Scientist: The target is the glucose-specific phosphotransferase enzyme IIA component from Bacillota.

Target sequence: MFSFFKKKEAPVEENKTPVLTAYLSGKVIPIDEVKDEVFSSKALGDGLGIEPEGNVIVAPCAGTVSALMEGSKHAVGLTLSNGAEILIHEGIDTVNMEGEGFKYFVKEGQKVNAGDKLLQFDSEKIKAHGYETTCIFVVTNGDEYPDMKLHTGMDAVQGETVIAEF

Starting minibinder: SEAVRKFLQKVKEAINLFEIVVKLPKKRIKENGGESEIVRKSLIRLKKIASKLIEIIKRELKEVLNQ

Predicted structure:
Amino acid sequence: MFSFFKKKEAPVEENKTPVLTAYLSGKVIPIDEVKDEVFSSKALGDGLGIEPEGNVIVAPCAGTVSALMEGSKHAVGLTLSNGAEILIHEGIDTVNMEGEGFKYFVKEGQKVNAGDKLLQFDSEKIKAHGYETTCIFVVTNGDEYPDMKLHTGMDAVQGETVIAEF
Amino acid sequence: SEAVRKFLQKVKEAINLFEIVVKLPKKRIKENGGESEIVRKSLIRLKKIASKLIEIIKRELKEVLNQ
């Protein structure tokens, strides 16, 4: 009559390692190939870049929008459930465009799921200013996650290709 | 000149990057009560980031002044 001994003890611990998918389609490059010393020196943390084939950045994983730049609108900060602090930064020197060609889909504090739209950018306007369109991804507290793996060197499909594992 | 303009753009970039990274620990600080080890680690990390950004800016400035 009692079958509660067959109840699964919830193995919650096995499900705490988020897997991140590509926030853009395009070629995924190692961070040391990014054409900006601040990023390529890992001054802000380890990461990667994507040379974009699209114009809309999506969330690579569920999380909370923890930082936006309301004036320049070129970067989004996410905090994941494991505490990882993510910065996604569109282009190089693009703060100097002062928001021209950028649009947010989210607000600070908003919860998002993988694939949710975050930020739209105009590649042609970035190029017209003479800036690189490379979209940089860094984990600013990555020293707290020594098992994190980054995957680079391939062509990514937005929302499908795995770029990072914790 | 072009060199001076490019230098000032890099300063603006560094200030902007620091401004956004200061925001990143906010959620974790709120959830963990302010005086936690998370706050201490975050402040130490921000100090290291600021130091590296300043180091890069100083090197760029030295190159502009030596031209």

All structures and binding effects here are computed predictions, not measurements.

Should I expect Gln9→Glu and Glu13→Ser in the binder to leave binding intact, or change it?

Colleague: Change it, for the better, in the prediction. On the first helix, Glu13 sits near the target's Asp36 and Asp93, whereas serine hydrogen-bonds to its Asp93 and Asn96. Glu9 keeps glutamine's contact with target Asn96 and adds hydrogen bonds to Asn96 and Tyr131. Charge relief and new bonds may both help, and this mutant becomes the running best.

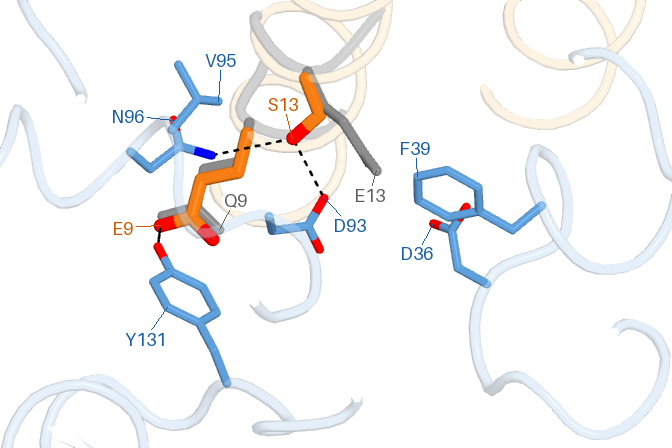
Gln9→Glu and Glu13→Ser near Asp93, Asn96 and Tyr131, with old side chains gray, new ones orange and target residues blue. Only one of the repeated predictions is pictured each time, with dashes for its possible hydrogen bonds; the description keeps to bonds found in a majority of the models.

Scientist: Do Asn16→Thr and Lys27→Phe make the binder stick better?

Colleague: No, predicted binding is much worse. Thr16 still touches target Val95 but loses asparagine's hydrogen bond to His74. Phe27, replacing a lysine without steady contacts, only grazes target Thr140. Nearby, binder Arg28 loses its bond to the target's Gly83 backbone.

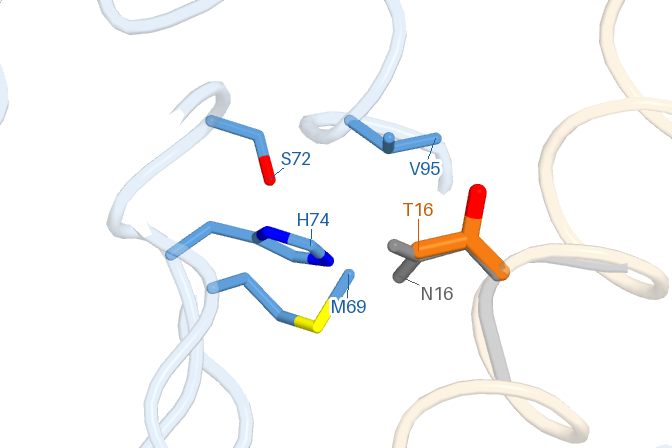
Asn16→Thr near target His74 and Val95.

Scientist: Does Lys12→Arg with Lys27→Phe impair binding?

Colleague: Yes, severely, by the predictions. Arg12 preserves the salt bridge to target Glu98, and Phe27 finds no partner. Again binder Leu24 and Arg28 lose contacts, so the shared phenylalanine may be unsettling this stretch.

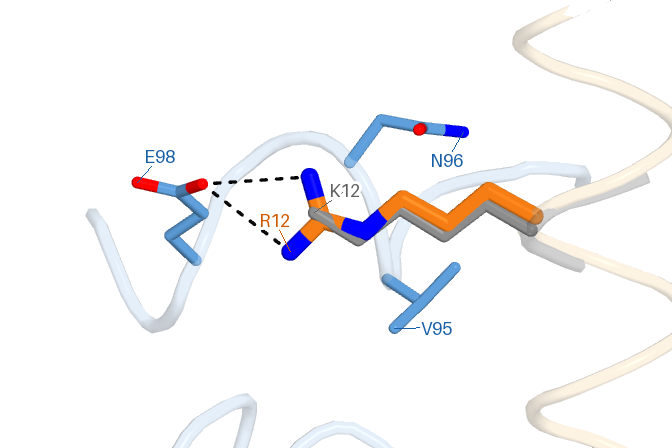
Lys12→Arg beside target Glu98.

Scientist: Should I expect Asn16→Leu and Leu17→Tyr to change binding?

Colleague: Yes, for the worse, as modelled. Leu16 trades the bond to target His74 for contact with Met69. Tyr17 keeps leucine's hydrophobic partners, target Val38, Phe39 and Leu44, and also reaches Asp36 and His89. Binder Ser13 loses its bond to target Asn96, perhaps because the bulkier ring shifts the helix.

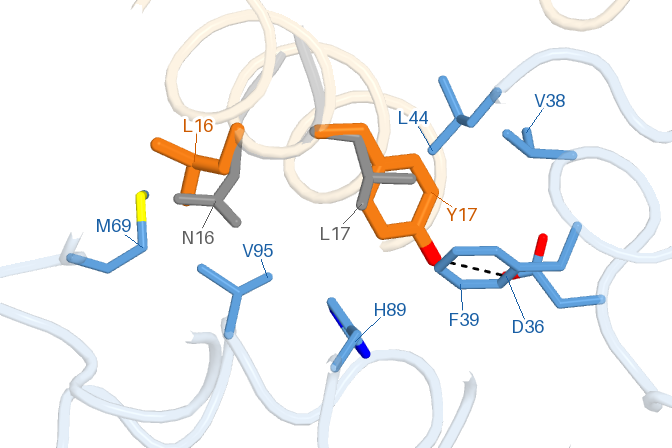
Asn16→Leu and Leu17→Tyr among target Val38, Phe39, Leu44 and Met69.

Scientist: Do Lys10→Asn, Lys12→Leu and Arg28→Met improve binding?

Colleague: No, it is predicted to fall sharply. Salt bridges vanish from Lys10 to target Asp36 and Asp93, from Lys12 to Glu98, and from Arg28 to Glu85. Of the new residues, only Met28 makes steady contact, with target Thr79. This acidic surface probably needs positive partners, though the individual costs are unclear.

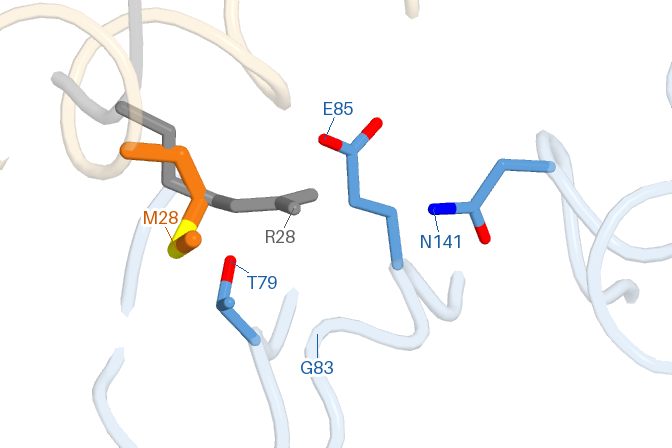
Arg28→Met near target Thr79, Gly83 and Glu85.

Scientist: Do Lys23→Met, Lys27→Phe and Val39→Ala impair binding?

Colleague: Yes, the computed loss is large. Met23 lies against target Ala67 and Met69, giving up lysine's links to Glu108 and the Leu68 backbone. Binder positions 27 and 39 have no steady contact before or after. The losses at binder Leu24 and Arg28 recur, again implicating Phe27.

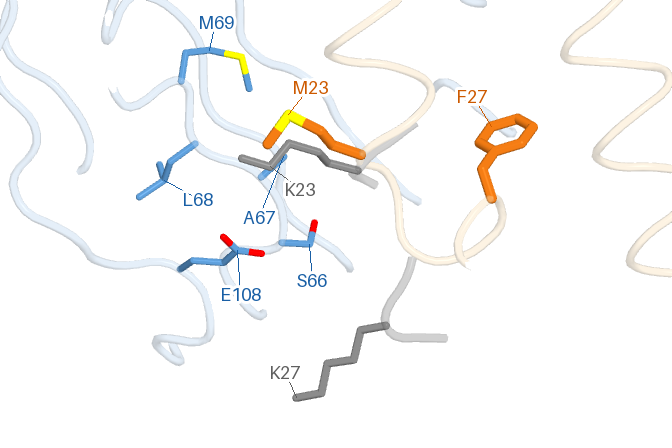
Lys23→Met and Lys27→Phe near target Ser66, Ala67, Met69 and Glu108.

Scientist: Would Lys23→Met, Leu24→Ile and Lys27→Phe leave binding intact, or change it?

Colleague: Leave it about intact, the predictions say. Met23 again forfeits lysine's polar links, and Ile24 keeps target Gly77 and Glu85 but loses Thr140. Now Phe27 rests on target Thr64 and Ser66, and binder Arg28 keeps its backbone bond. Isoleucine may let the ring fit. The running best stands.

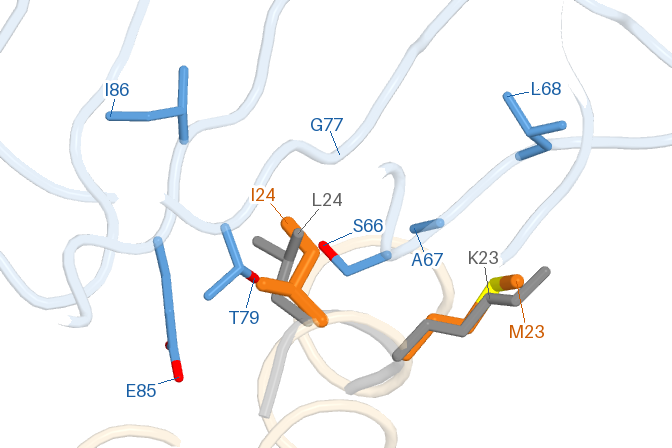
Lys23→Met and Leu24→Ile near target Ala67, Gly77 and Glu85.

Scientist: Do Glu9→Asp, Lys10→Leu and Ile20→Val strengthen binding?

Colleague: No, modelled binding is far weaker. The shorter Asp9 loses the bonds to target Asn96 and Tyr131, and Leu10 cannot pair with target Asp36 and Asp93. Val20 retains isoleucine's partners, target Met69 and Leu87, so the polar losses look the likelier cause.

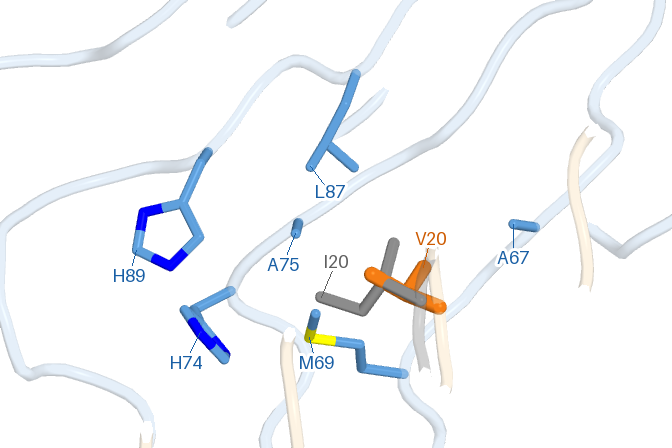
Ile20→Val near target Met69 and Leu87.

Scientist: Do Glu9→Leu, Lys10→Leu and Lys41→Val impair binding?

Colleague: Yes, it is predicted to weaken. Leu9 touches target Asn96 without glutamate's hydrogen bonds, and Leu10 again gives up the salt bridges. Position 41, on the second helix, only brushes target Glu144 either way. Hydrophobic side chains seem ill suited to the polar patch facing positions 9 and 10.

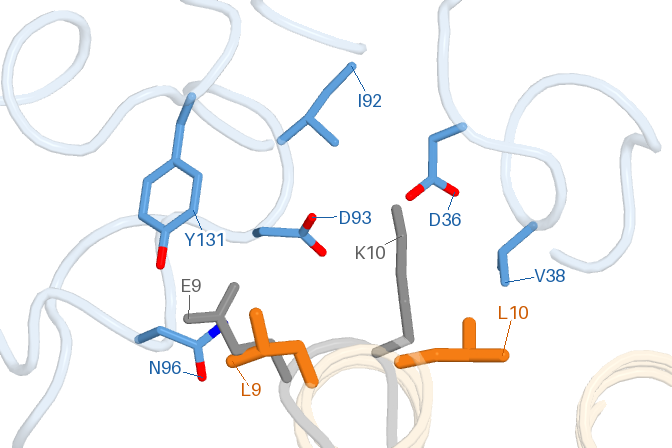
Glu9→Leu and Lys10→Leu near target Asp36, Asp93, Asn96 and Tyr131.

Scientist: Should I expect Asn16→Gln and Ile20→His to change binding?

Colleague: Yes, for the worse, computationally. Gln16 keeps target Val95 but misses His74. His20 adds target Ala67, Ala75 and Val76 to isoleucine's partners, yet a polar ring may sit poorly in such hydrophobic surroundings. Binder Leu17 also loses target Val38.

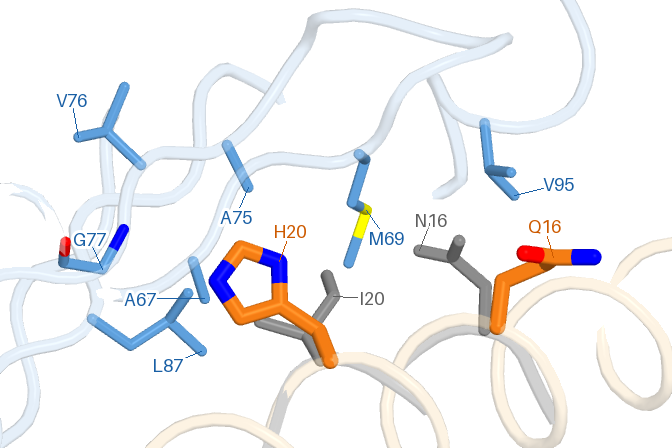
Asn16→Gln and Ile20→His among target Ala67, Met69, Leu87 and Val95.

Scientist: Do Glu9→Leu and Lys23→His make it stick better?

Colleague: No, predicted binding is worse. Leu9 again lacks the bonds to target Asn96 and Tyr131. His23 only skims target Ser66 and Ala67, losing lysine's links to Leu68 and Glu108. Either replacement could be responsible.

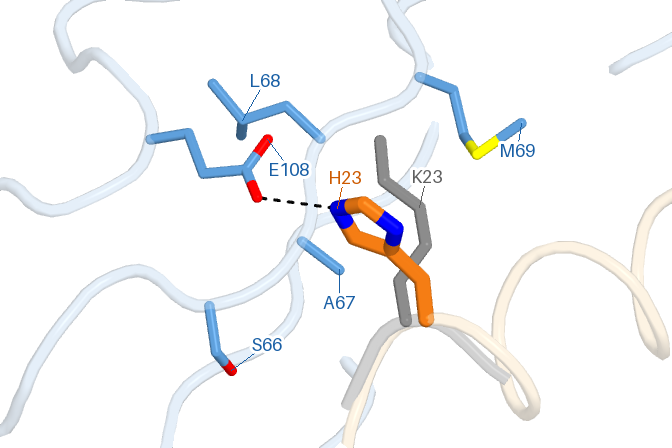
Lys23→His near target Ala67, Leu68 and Glu108.

Scientist: Does Glu9→Asp with Lys23→Phe impair binding?

Colleague: Yes, as modelled. Asp9 touches target Asn96 but no longer reaches Tyr131, suggesting that length matters beyond charge. Phe23 loses lysine's polar links and hardly meets target Ser66.

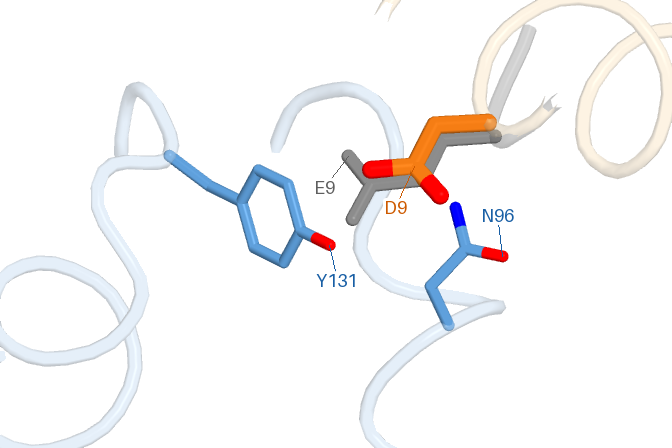
Glu9→Asp near target Asn96 and Tyr131.

Scientist: Would Asn16→Thr, Lys23→Met and Leu24→Ile preserve binding, or change it?

Colleague: Roughly preserve it, in the prediction. Thr16 keeps target Val95, Met23 keeps Ala67, and Ile24 keeps Gly77 and Glu85. The links to target His74, Leu68 and Glu108 therefore seem dispensable in this combination. These replacements are not carried forward.

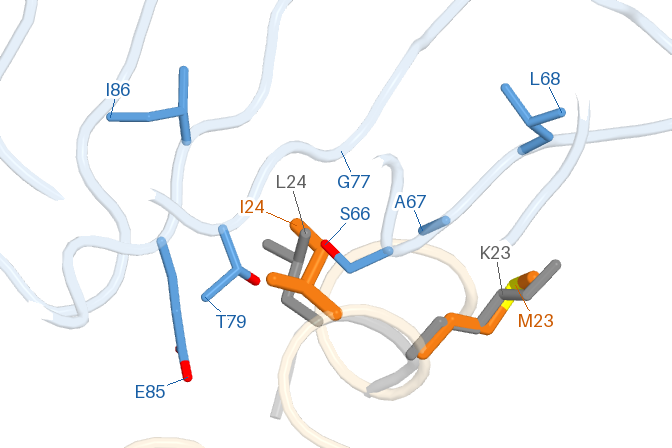
Lys23→Met and Leu24→Ile beside target Ala67, Gly77 and Glu85.

Scientist: Do Leu24→Glu and Ile56→Asn improve binding?

Colleague: No, computed binding declines. Glu24 loses leucine's contacts with target Gly77 and Thr140 and puts negative charge beside Glu85, which probably repels it. On the second helix, Asn56 keeps target Val38 but loses Glu37.

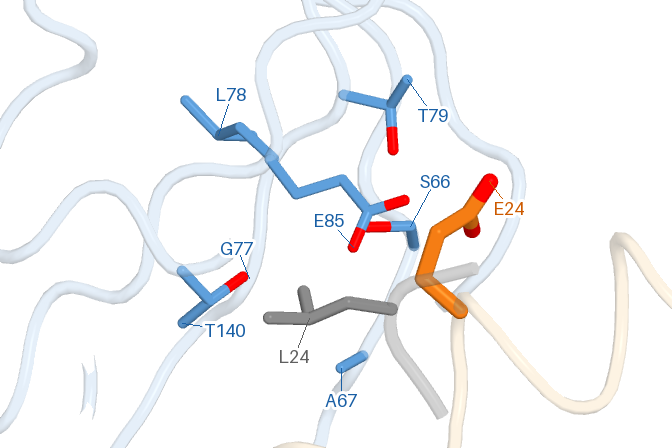
Leu24→Glu near target Gly77, Glu85 and Thr140.

Scientist: Do Leu24→Ile, Pro25→Ala and Glu60→Gln impair binding?

Colleague: No, they improve predicted binding, making this the running best. Gln60 turns a like-charge encounter with target Glu37 into a hydrogen bond. Ile24 retains only target Glu85, and Ala25 loses proline's contact with that residue, while binder Ile49 gains target Leu44. Charge relief is plausible, and alanine may suit the helix better, but neither is isolated.

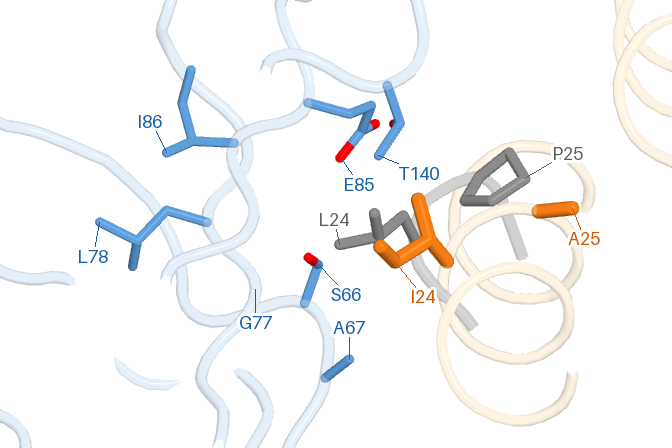
Leu24→Ile and Pro25→Ala near target Gly77, Glu85 and Thr140.

Scientist: On that background, should I expect Lys12→Arg and Asn16→Thr to change binding?

Colleague: No, it is predicted to stay about level, so the running best remains. Lys12 now only grazes target Val95 and Asn96, whereas arginine pairs with Glu98. Thr16 drops the bond to target His74. Tolerance of both further implicates Phe27 in their earlier mutants.

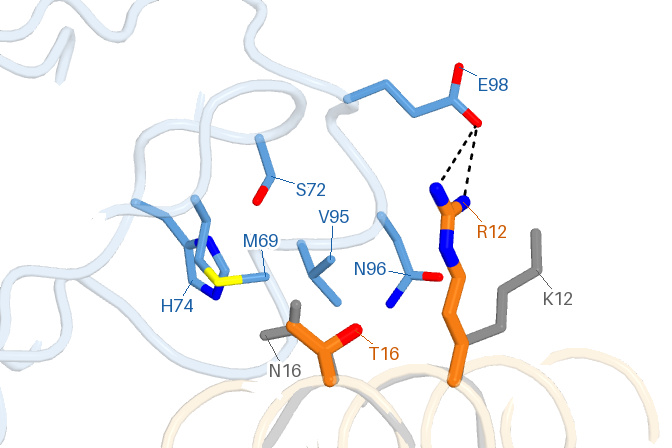
Lys12→Arg and Asn16→Thr near target His74, Val95 and Glu98.

Scientist: Do Asn16→Arg, Lys27→His and Leu53→Tyr make it stick better?

Colleague: No, modelled binding is worse. Arg16 swaps target His74 for Met69, His27 keeps Ser66, and Tyr53 adds Leu44 to Val38. Elsewhere, binder Glu9 and Arg45 each lose a hydrogen bond involving backbone. Added bulk may displace the helices, but the contacts single out no replacement.

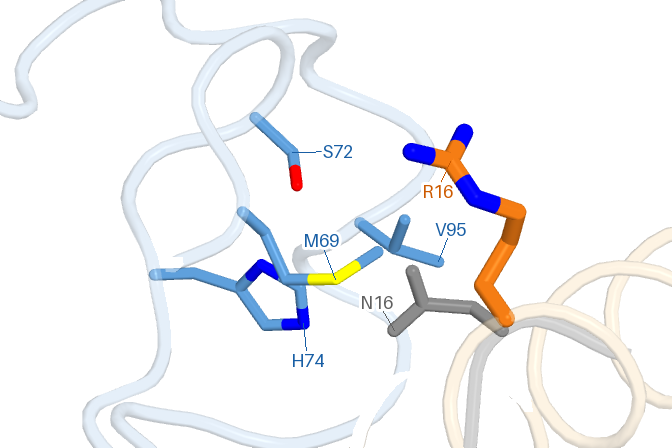
Asn16→Arg near target Met69, His74 and Val95.

Scientist: Which design comes out best overall?

Colleague: The one carrying Gln9→Glu, Glu13→Ser, Leu24→Ile, Pro25→Ala and Glu60→Gln, which is predicted to bind better than the start.

Final sequence: SEAVRKFLEKVKSAINLFEIVVKIAKKRIKENGGESEIVRKSLIRLKKIASKLIEIIKRQLKEVLNQ

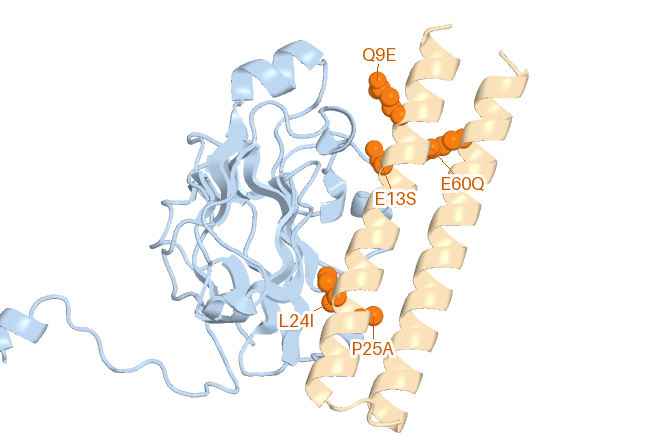
The final complex, with the target pale blue, the binder pale orange and the changed side chains as orange spheres.

Scientist: What does this target want from a binder?

Colleague: The predictions favor an aliphatic core with polar edges, though every mutant combines replacements, so single-position preferences are inferred. Binder Leu17, Ile49, Leu53 and Ile56 cover the target's patch around Val38 and Leu44. Ile20 meets its Met69 and Leu87, and position 24 takes leucine or isoleucine.

Around that core, binder Lys10, Arg28, Arg45 and Arg59 pair with target acids, as does Lys23, which can give way to methionine alongside Ile24. Position 9 favors glutamate's reach and hydrogen bonding, positions 13 and 60 neutral polar side chains, and position 16 compact asparagine or threonine.

The predictions argue against acids at binder positions 13, 24 and 60, stripping several positive charges, bulky rings in the core, and Phe27 while Leu24 remains.